Designing a nanobody against the ribosomal processing cysteine protease Prp

The target is Prp from Spirochaetota: MIQIRIQTKRNEFVLEVEGHAGLGKKGEDILCASVSGMVQMLELGLLALAGLSEKNIEKKDGFLKLHCFFNQESDVLLKTFILSAKVLERQNPEKIKVFQIEKTVKQ

The starting nanobody, numbered sequentially along its chain, is: EVQLVESGGGLVQTGGSLRLSCTASGSISDMLSMGWYRQVPGTQYELVAGINIGGSKNYEDSVKGRFTISRDNAKNTLYLQMNSLKPEDTGMYYCAGLSVERLRQSWGQGTQVTVSS

Folding the sequences together gives this model.
């Protein structure tokens, strides 16, 4: 199961993605590859366009955690990633779960 | 691997100015991004000011209007002009650049900025 966790705070967010390394099962290889591609694209965009420091990235096999400050570029990049992840979750509800915790959301 | 060396830090009074320089051992014109970072609580590194390959600049909200990032590709040097300095600006400032060839950041050793009240 792929787990995607987004925690937003006042001016920063934490993204965790786990379980996106190849699981070896048929059909799941394609899904893991899709999530891995989305994560790589997000990581590159955050590094190149939004000023993410690679020192704020923890990366292991099938696990990524990053801590990024909000700016115009990172806000758009994160929103795009969340939209794409939610489309995959809707298409694969037993294989992907997206968890969002937003401090700006009241109640 | 491109090496980055910062200079221009020091002790300055509140309201003063400093200009930081970051000189690269190779060309900076092909960097996907370059920027100035400082460490914040919890071992995080925050972008203070950055410039990407397309020329777009980013500033942390607390420094907008006071700090200006610029680069000189002919000298392979990135600058940070720091005006109207406040005690809250005190910290170790690092230059970093993201190379297109390796998609990895090169980091300088840092230069200390200390703003006294």
């Amino acid at each position: 199961m792929i787990q995607i966790r987004i925690q937003t705070k006042r001016n920063e967010f934490v993204l965790e993605v786990e379980g996106h390394a190849g699981l070896g099962k048929k059909g799941e290889d394609i899904l893991c590859a899709s999530v891995s591609g989305m994560v790589q694209m997000l990581e590159l965009g955050l590094l190149a366009l939004a000023g993410l420091s690679e020192k704020n990235i923890e990366k292991k096999d099938g696990f990524l955690k990053l801590h990024c400050f909000f700016n115009q570029e990172s806000d758009v990049l994160l929103k795009t990633f969340i939209l794409s992840a939610k489309v995959l979750e809707r298409q694969n509800p037993e294989k992907i779960k997206v968890f969002q915790i937003e401090k700006t959301v009241k109640q | 691997e491109v090496q980055l060396v910062e200079s221009g830090g020091g002790l300055v009074q509140t309201g003063g100015s400093l200009r930081l320089s970051c000189t690269a051992s190779g060309s900076i014109s092909d960097m996907l991004s370059m920027g100035w970072y400082r460490q914040v609580p919890g071992t995080q590194y925050e972008l203070v000011a950055g410039i990407n390959i397309g020329g777009s600049k980013n500033y942390e909200d607390s420094v907008k209007g006071r700090f200006t990032i610029s680069r000189d590709n002919a000298k392979n040097t990135l600058y940070l002009q720091m005006n109207s300095l406040k005690p809250e600006d005190t910290g170790m400032y690092y230059c970093a650049g993201l190379s297109v060839e390796r998609l990895r950041q090169s980091w300088g050793q840092g230069t200390q900025v200390t703003v006294s009240s």

Every structure and effect described here comes from a prediction model, and no binding was measured.

What happens with Ser33→Ile + Asn52→Trp in the nanobody? Ser33, in CDR1, rests against the target's Ala48, while Asn52, in CDR2, grazes Ala48 and Leu49. The pair is predicted to weaken binding greatly, and the model cannot place the nanobody reliably. Two larger side chains may crowd this target helix, though either could be responsible.

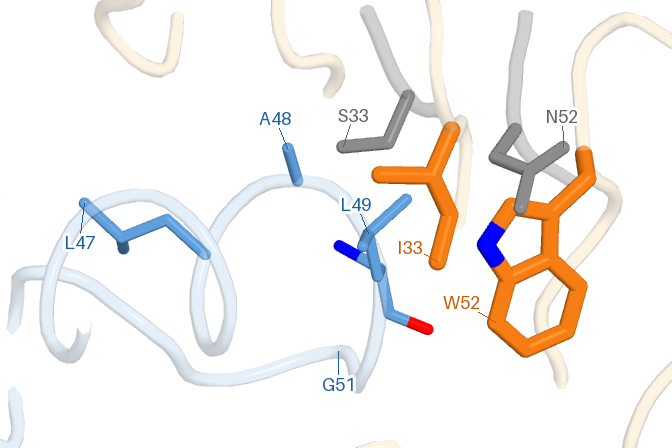
Ser33→Ile + Asn52→Trp near target Ala48 and Leu49, with old side chains gray, new ones orange and target residues blue. In every panel, a dashed line is a polar contact in that particular model; the discussion ignores those that don't recur across predictions.

How does Ser33→Ile + Leu98→Ile fare? Leu98, in CDR3, lies against the target's Leu47 and Ala48, sharing the latter with Ser33. The predicted effect is negative, with no dependable complex. Isoleucine branches closer to the backbone than leucine, so shape may matter even when hydrophobic character is kept.

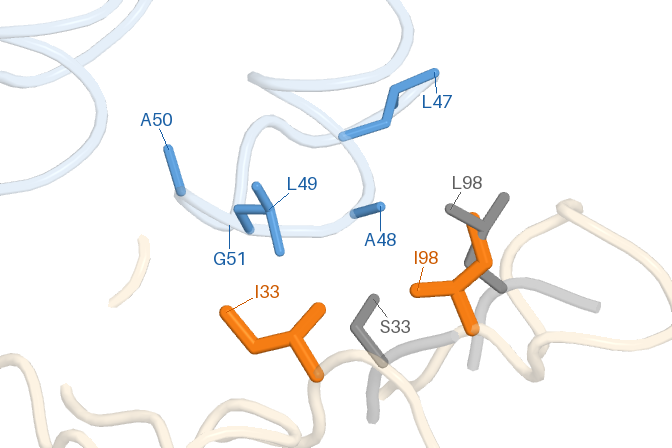
Ser33→Ile + Leu98→Ile beside target Leu47 and Ala48.

What about Arg104→Gly + Gln105→Tyr in CDR3? Arg104 only brushes the target's Glu54, whereas Gln105 contacts Ser53 and Glu54 and hydrogen-bonds to the backbone of Leu52 and Glu54. This design is far less likely to bind, by the model, and its position is uncertain. Tyrosine probably cannot reproduce the amide's bonds, and glycine may also loosen the nanobody's loop.

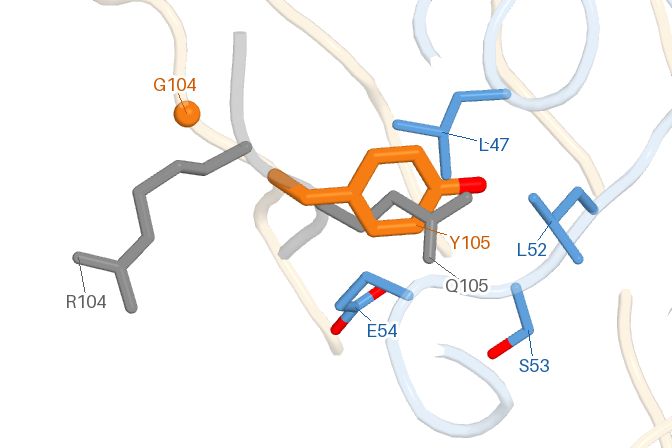
Arg104→Gly + Gln105→Tyr near target Leu52, Ser53 and Glu54.

What does Asn52→Gly do alone? The asparagine makes only glancing contact with target Ala48 and Leu49. Removing it is predicted to be harmful, and no clear binding arrangement emerges. Such light contact hardly explains the loss; perhaps the side chain helps hold CDR2 in shape.

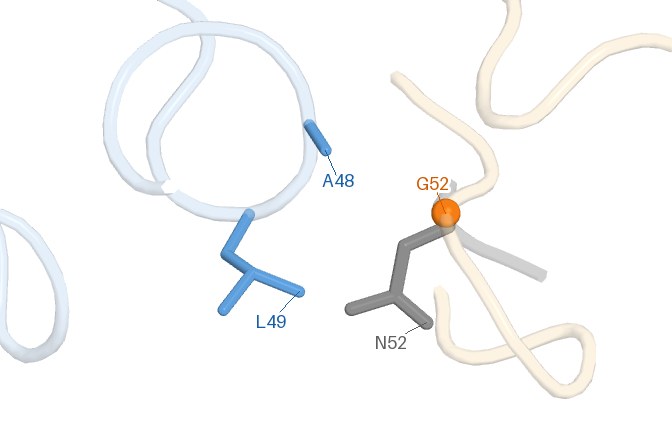
Asn52→Gly beside target Ala48 and Leu49.

What follows from Asn58→Tyr + Gln105→Ser? Asn58, in CDR2, hydrogen-bonds to the target's Glu73, and Gln105 to the loop at Leu52 and Glu54. The predicted effect is strongly negative, leaving the docking unresolved. Serine is probably too short to stand in for glutamine, but the bulky tyrosine could also contribute.

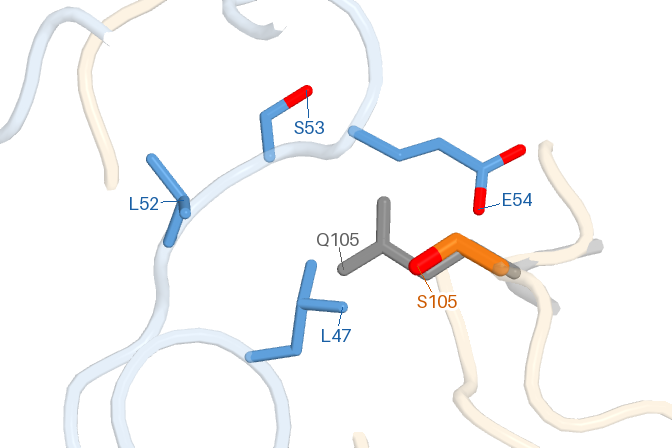
Gln105→Ser near target Leu52, Ser53 and Glu54, with the variant overlaid on the earlier design's pose.

And Ser33→Thr + Asn58→Gly? These residues meet the target's Ala48 and Glu73, respectively. Binding is predicted to weaken sharply, and the model settles on no trustworthy complex. Glycine offers nothing in place of the lost hydrogen bond, while threonine adds a branch beside the helix; their effects cannot be separated.

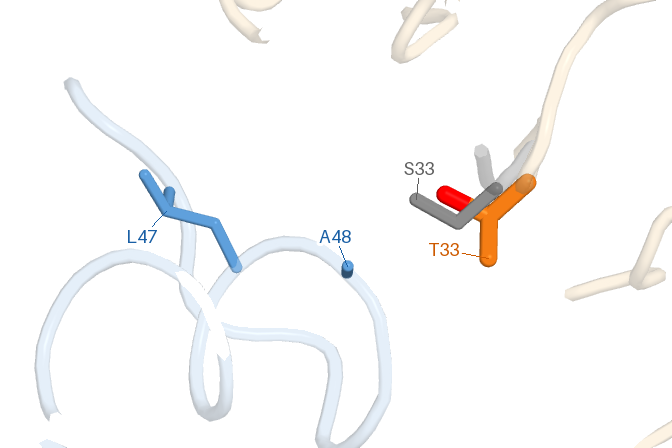
Ser33→Thr beside target Leu47 and Ala48.

What comes of Ser33→Ala + Leu103→Gly? Ser33 sits on target Ala48, and Leu103, in CDR3, just reaches target Leu44. By the model, this design is less likely to bind, and its placement is doubtful. Both side chains shrink, so crowding is an unlikely cause; a lost hydroxyl or a floppier CDR3 might be.

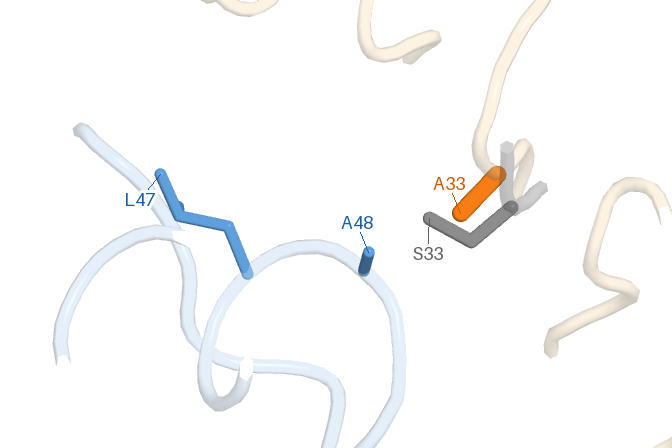
Ser33→Ala beside target Leu47 and Ala48.

What if the only substitution is Asn58→Gln, lengthening the amide that bonds to target Glu73? The predicted effect is about neutral. Glutamine keeps that bond and adds one to the backbone of target Leu49, but the nanobody's Tyr37 loses its bond to the backbone of target Gly51. Gain and loss may cancel, and the starting design remains the parent sequence.

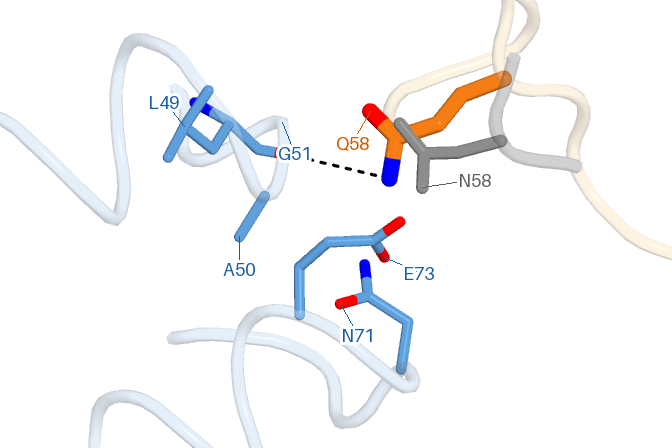
Asn58→Gln near target Leu49, Gly51 and Glu73.

How does the model treat Ser33→Asp + Leu98→Trp? Both original residues touch target Ala48, and Leu98 also touches Leu47. The pair is predicted to be very harmful, with no convincing fit. A charge beside this nonpolar patch could be costly, as could the bulk of an indole ring.

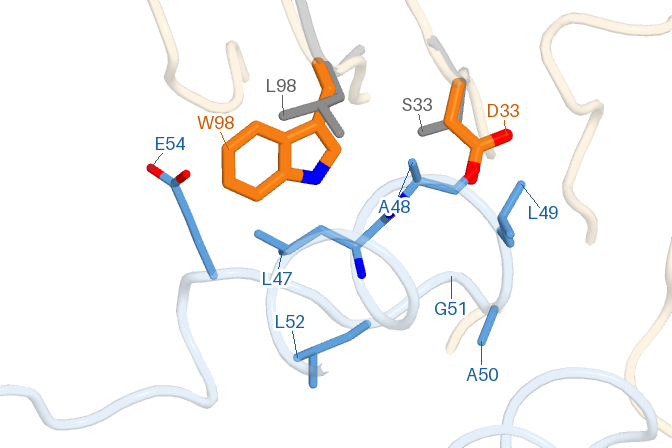
Ser33→Asp + Leu98→Trp near target Leu47 and Ala48, with the variant overlaid on the earlier design's pose.

What of Ser33→Arg + Leu98→Val, at the same two contacts with target Leu47 and Ala48? The combination is predicted to weaken binding, and the nanobody's orientation becomes uncertain. Arginine may be too long and polar for the patch, or valine too short to cover it.

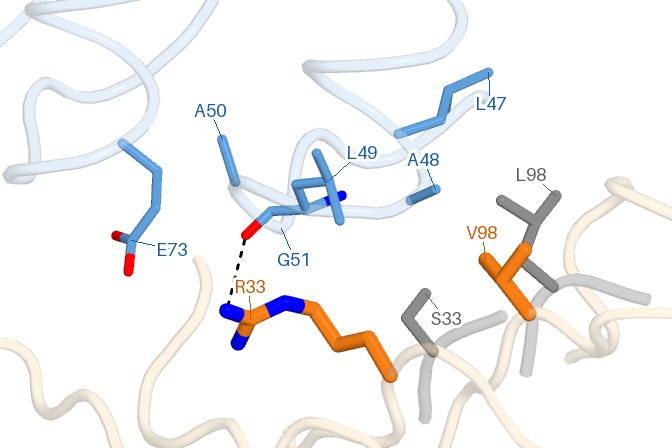
Ser33→Arg + Leu98→Val near target Leu47 and Ala48.

What does Arg102→Thr do, at a CDR3 position with no lasting target contact? It is predicted to be harmless but brings no gain, so it is not kept. Threonine also stays clear of the target, which probably explains the indifference, although the nanobody's Gln44 picks up a contact with target Asn56.

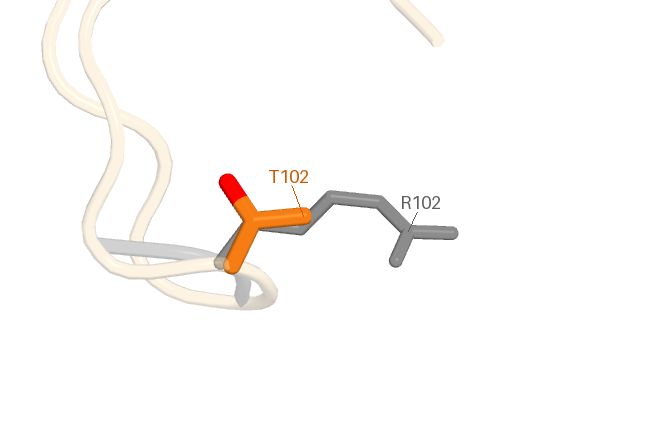
Arg102→Thr, with no target residue near enough to draw.

What happens when Leu98→Ser alone alters the contact with target Leu47 and Ala48? The predicted effect is negative, and the complex is poorly defined. A small polar side chain probably leaves this hydrophobic surface uncovered. Since the designs carrying isoleucine, valine and tryptophan also lost ground, leucine's shape may matter too, though each of those had a second substitution.

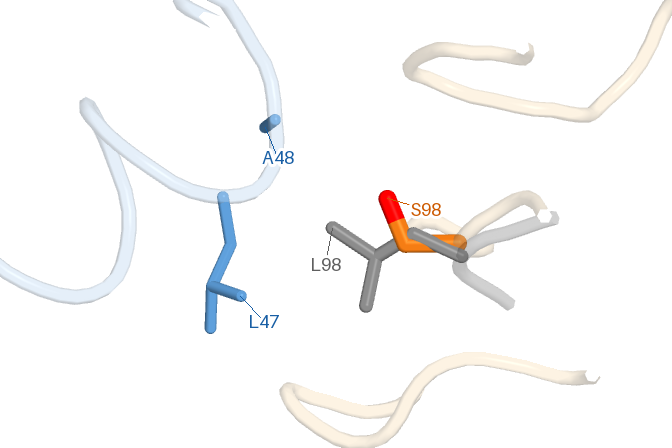
Leu98→Ser beside target Leu47 and Ala48.

What about Ser56→Lys, in CDR2, where the serine has no consistent contact with the target? This is predicted to strengthen binding greatly. Lysine lies against target Glu73, forms a salt bridge with it and hydrogen-bonds to Gln72. Its length and positive charge apparently engage partners that serine cannot reach. The nanobody's Asn52 now touches target Leu49 and bonds to its backbone, while framework Gln44 loses a hydrogen bond to target His67 and gains contact with Asn56. This design becomes the parent sequence.

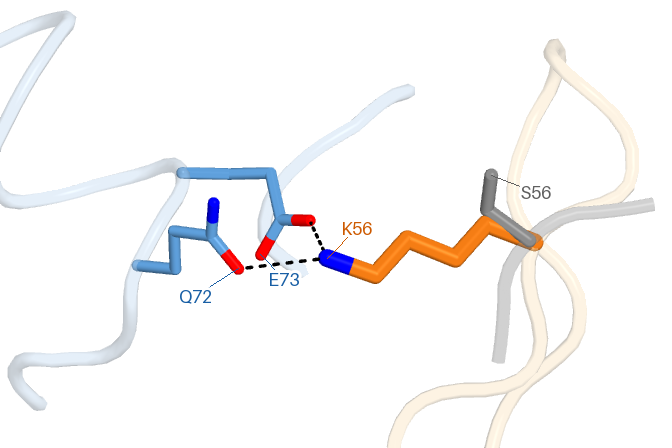
Ser56→Lys with target Gln72 and Glu73.

With Lys56 in place, how does Ser33→Arg + Gln105→Tyr fare? Ser33 still meets target Ala48, and Gln105 the backbone of Leu52 and Glu54. The design is much less likely to bind, by the model, which finds no reliable arrangement. The lysine seemingly cannot offset crowding at the helix, lost bonds to the loop, or both.

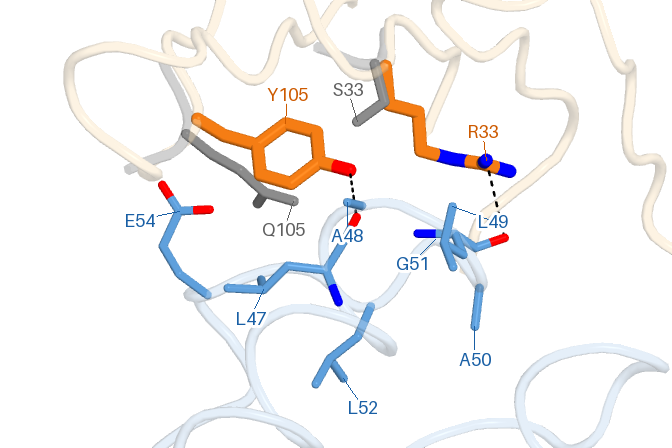
Ser33→Arg + Gln105→Tyr near target Ala48, Leu52 and Glu54.

What does Gly54→Phe do in CDR2, where the glycine skims target Leu49? It is predicted to be harmful. The ring does settle against Leu49, and the nanobody's Gln44 regains its bond to target His67. However, Asn52 loses its hold on Leu49, and Ile53 loses its backbone hydrogen bond to target Ala48. The new hydrophobic contact probably comes at the price of shifting CDR2.

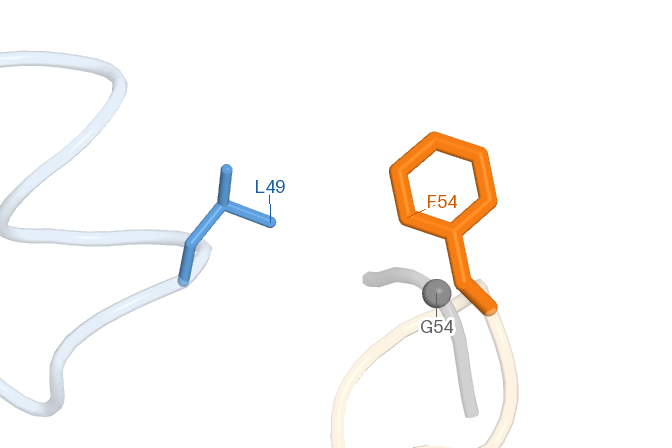
Gly54→Phe beside target Leu49.

And Ile53→Val + Asn58→Leu? Ile53 lies against target Ala48 and Leu49 and bonds to Ala48 backbone to backbone, while Asn58 bonds to Glu73. The predicted effect is positive. Valine preserves the isoleucine's contacts, and leucine gives up the hydrogen bond to rest on target Ala50. With Lys56 already engaging Glu73, a nonpolar contact may be more useful here, but neither substitution is tested alone. Both are carried forward in the new parent sequence.

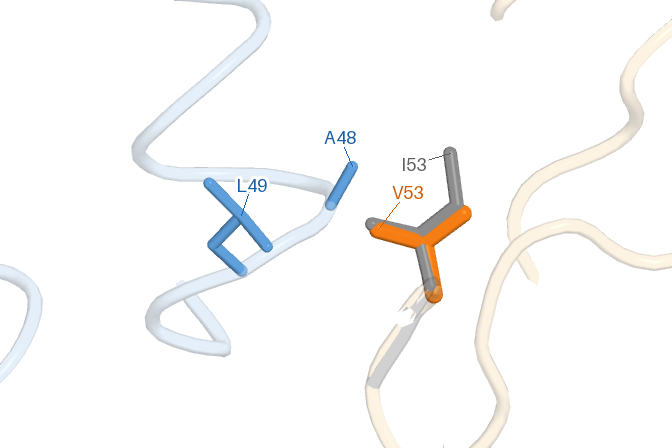
Ile53→Val beside target Ala48 and Leu49.

What is the effect of Asp30→Asn, in CDR1, where the aspartate makes no stable target contact? Predicted binding is essentially unchanged, and the parent sequence stays. Asparagine finds no partner either, so the charge here probably matters little.

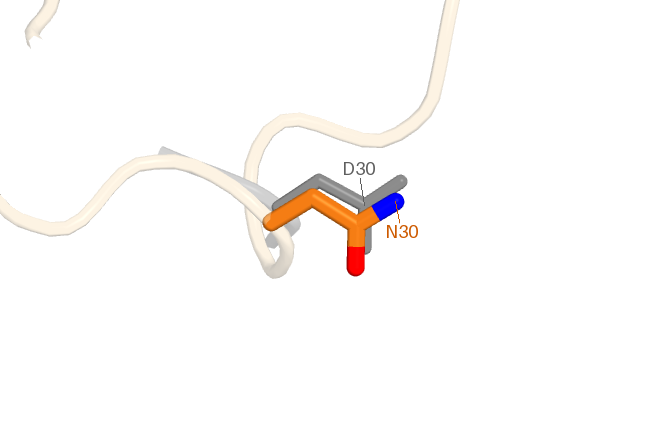
Asp30→Asn, with no target residue within drawing range.

What about Asp30→Asn + Leu103→Arg, given that Asp30 stands clear of the target and Leu103 only grazes its Leu44? The pair is predicted to be neither helpful nor harmful, and is not kept. Neither new residue holds a contact, suggesting that the touch on Leu44 is dispensable.

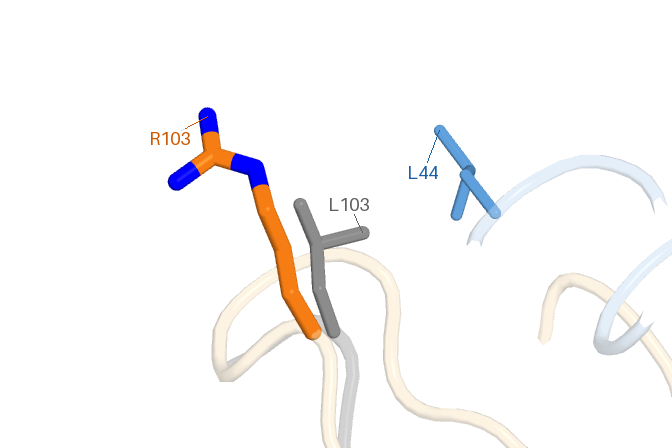
Leu103→Arg near target Leu44.

The best design overall carries Ile53→Val + Ser56→Lys + Asn58→Leu. It is predicted to bind far better than the starting nanobody, though confidence in its interface is only moderate. Its sequence is: EVQLVESGGGLVQTGGSLRLSCTASGSISDMLSMGWYRQVPGTQYELVAGINVGGKKLYEDSVKGRFTISRDNAKNTLYLQMNSLKPEDTGMYYCAGLSVERLRQSWGQGTQVTVSS

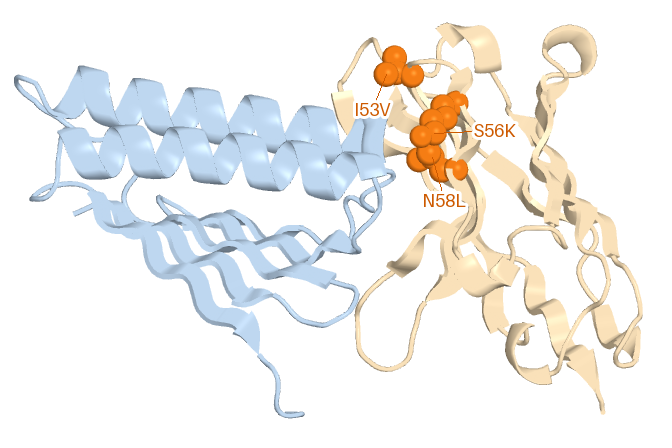
The final complex, with the target pale blue, the nanobody pale orange and the side chains that differ from the start as orange spheres.

So what does this target want from a binder? The predictions favor a close, mostly nonpolar fit over its helix from Leu47 to Ala50, supplied by the nanobody's Leu98, Val53 and Leu58. They also favor keeping Asn52, which bonds to the backbone of target Leu49, and the small Gly54 and Ser33, although Ser33 is never changed alone. The clearest predicted gain comes from a long, positive side chain at nanobody position 56, reaching target Gln72 and Glu73.

Along the target's loop from Gly51 to Asn56, the model favors hydrogen bonds to the backbone, made by the nanobody's Gln105, Tyr37 and Tyr45. Arg104 adds a salt bridge to target Glu54, Trp107 covers Ser53 and Lys55, and framework Gln44 and Glu46 meet the strand around Phe69. Nanobody positions 30, 102 and 103 appear to offer some freedom. The predictions argue against stripping the side chain from position 52, adding bulk at 54 or putting a small polar residue at 98, and, less directly, against replacing Ser33 or Gln105.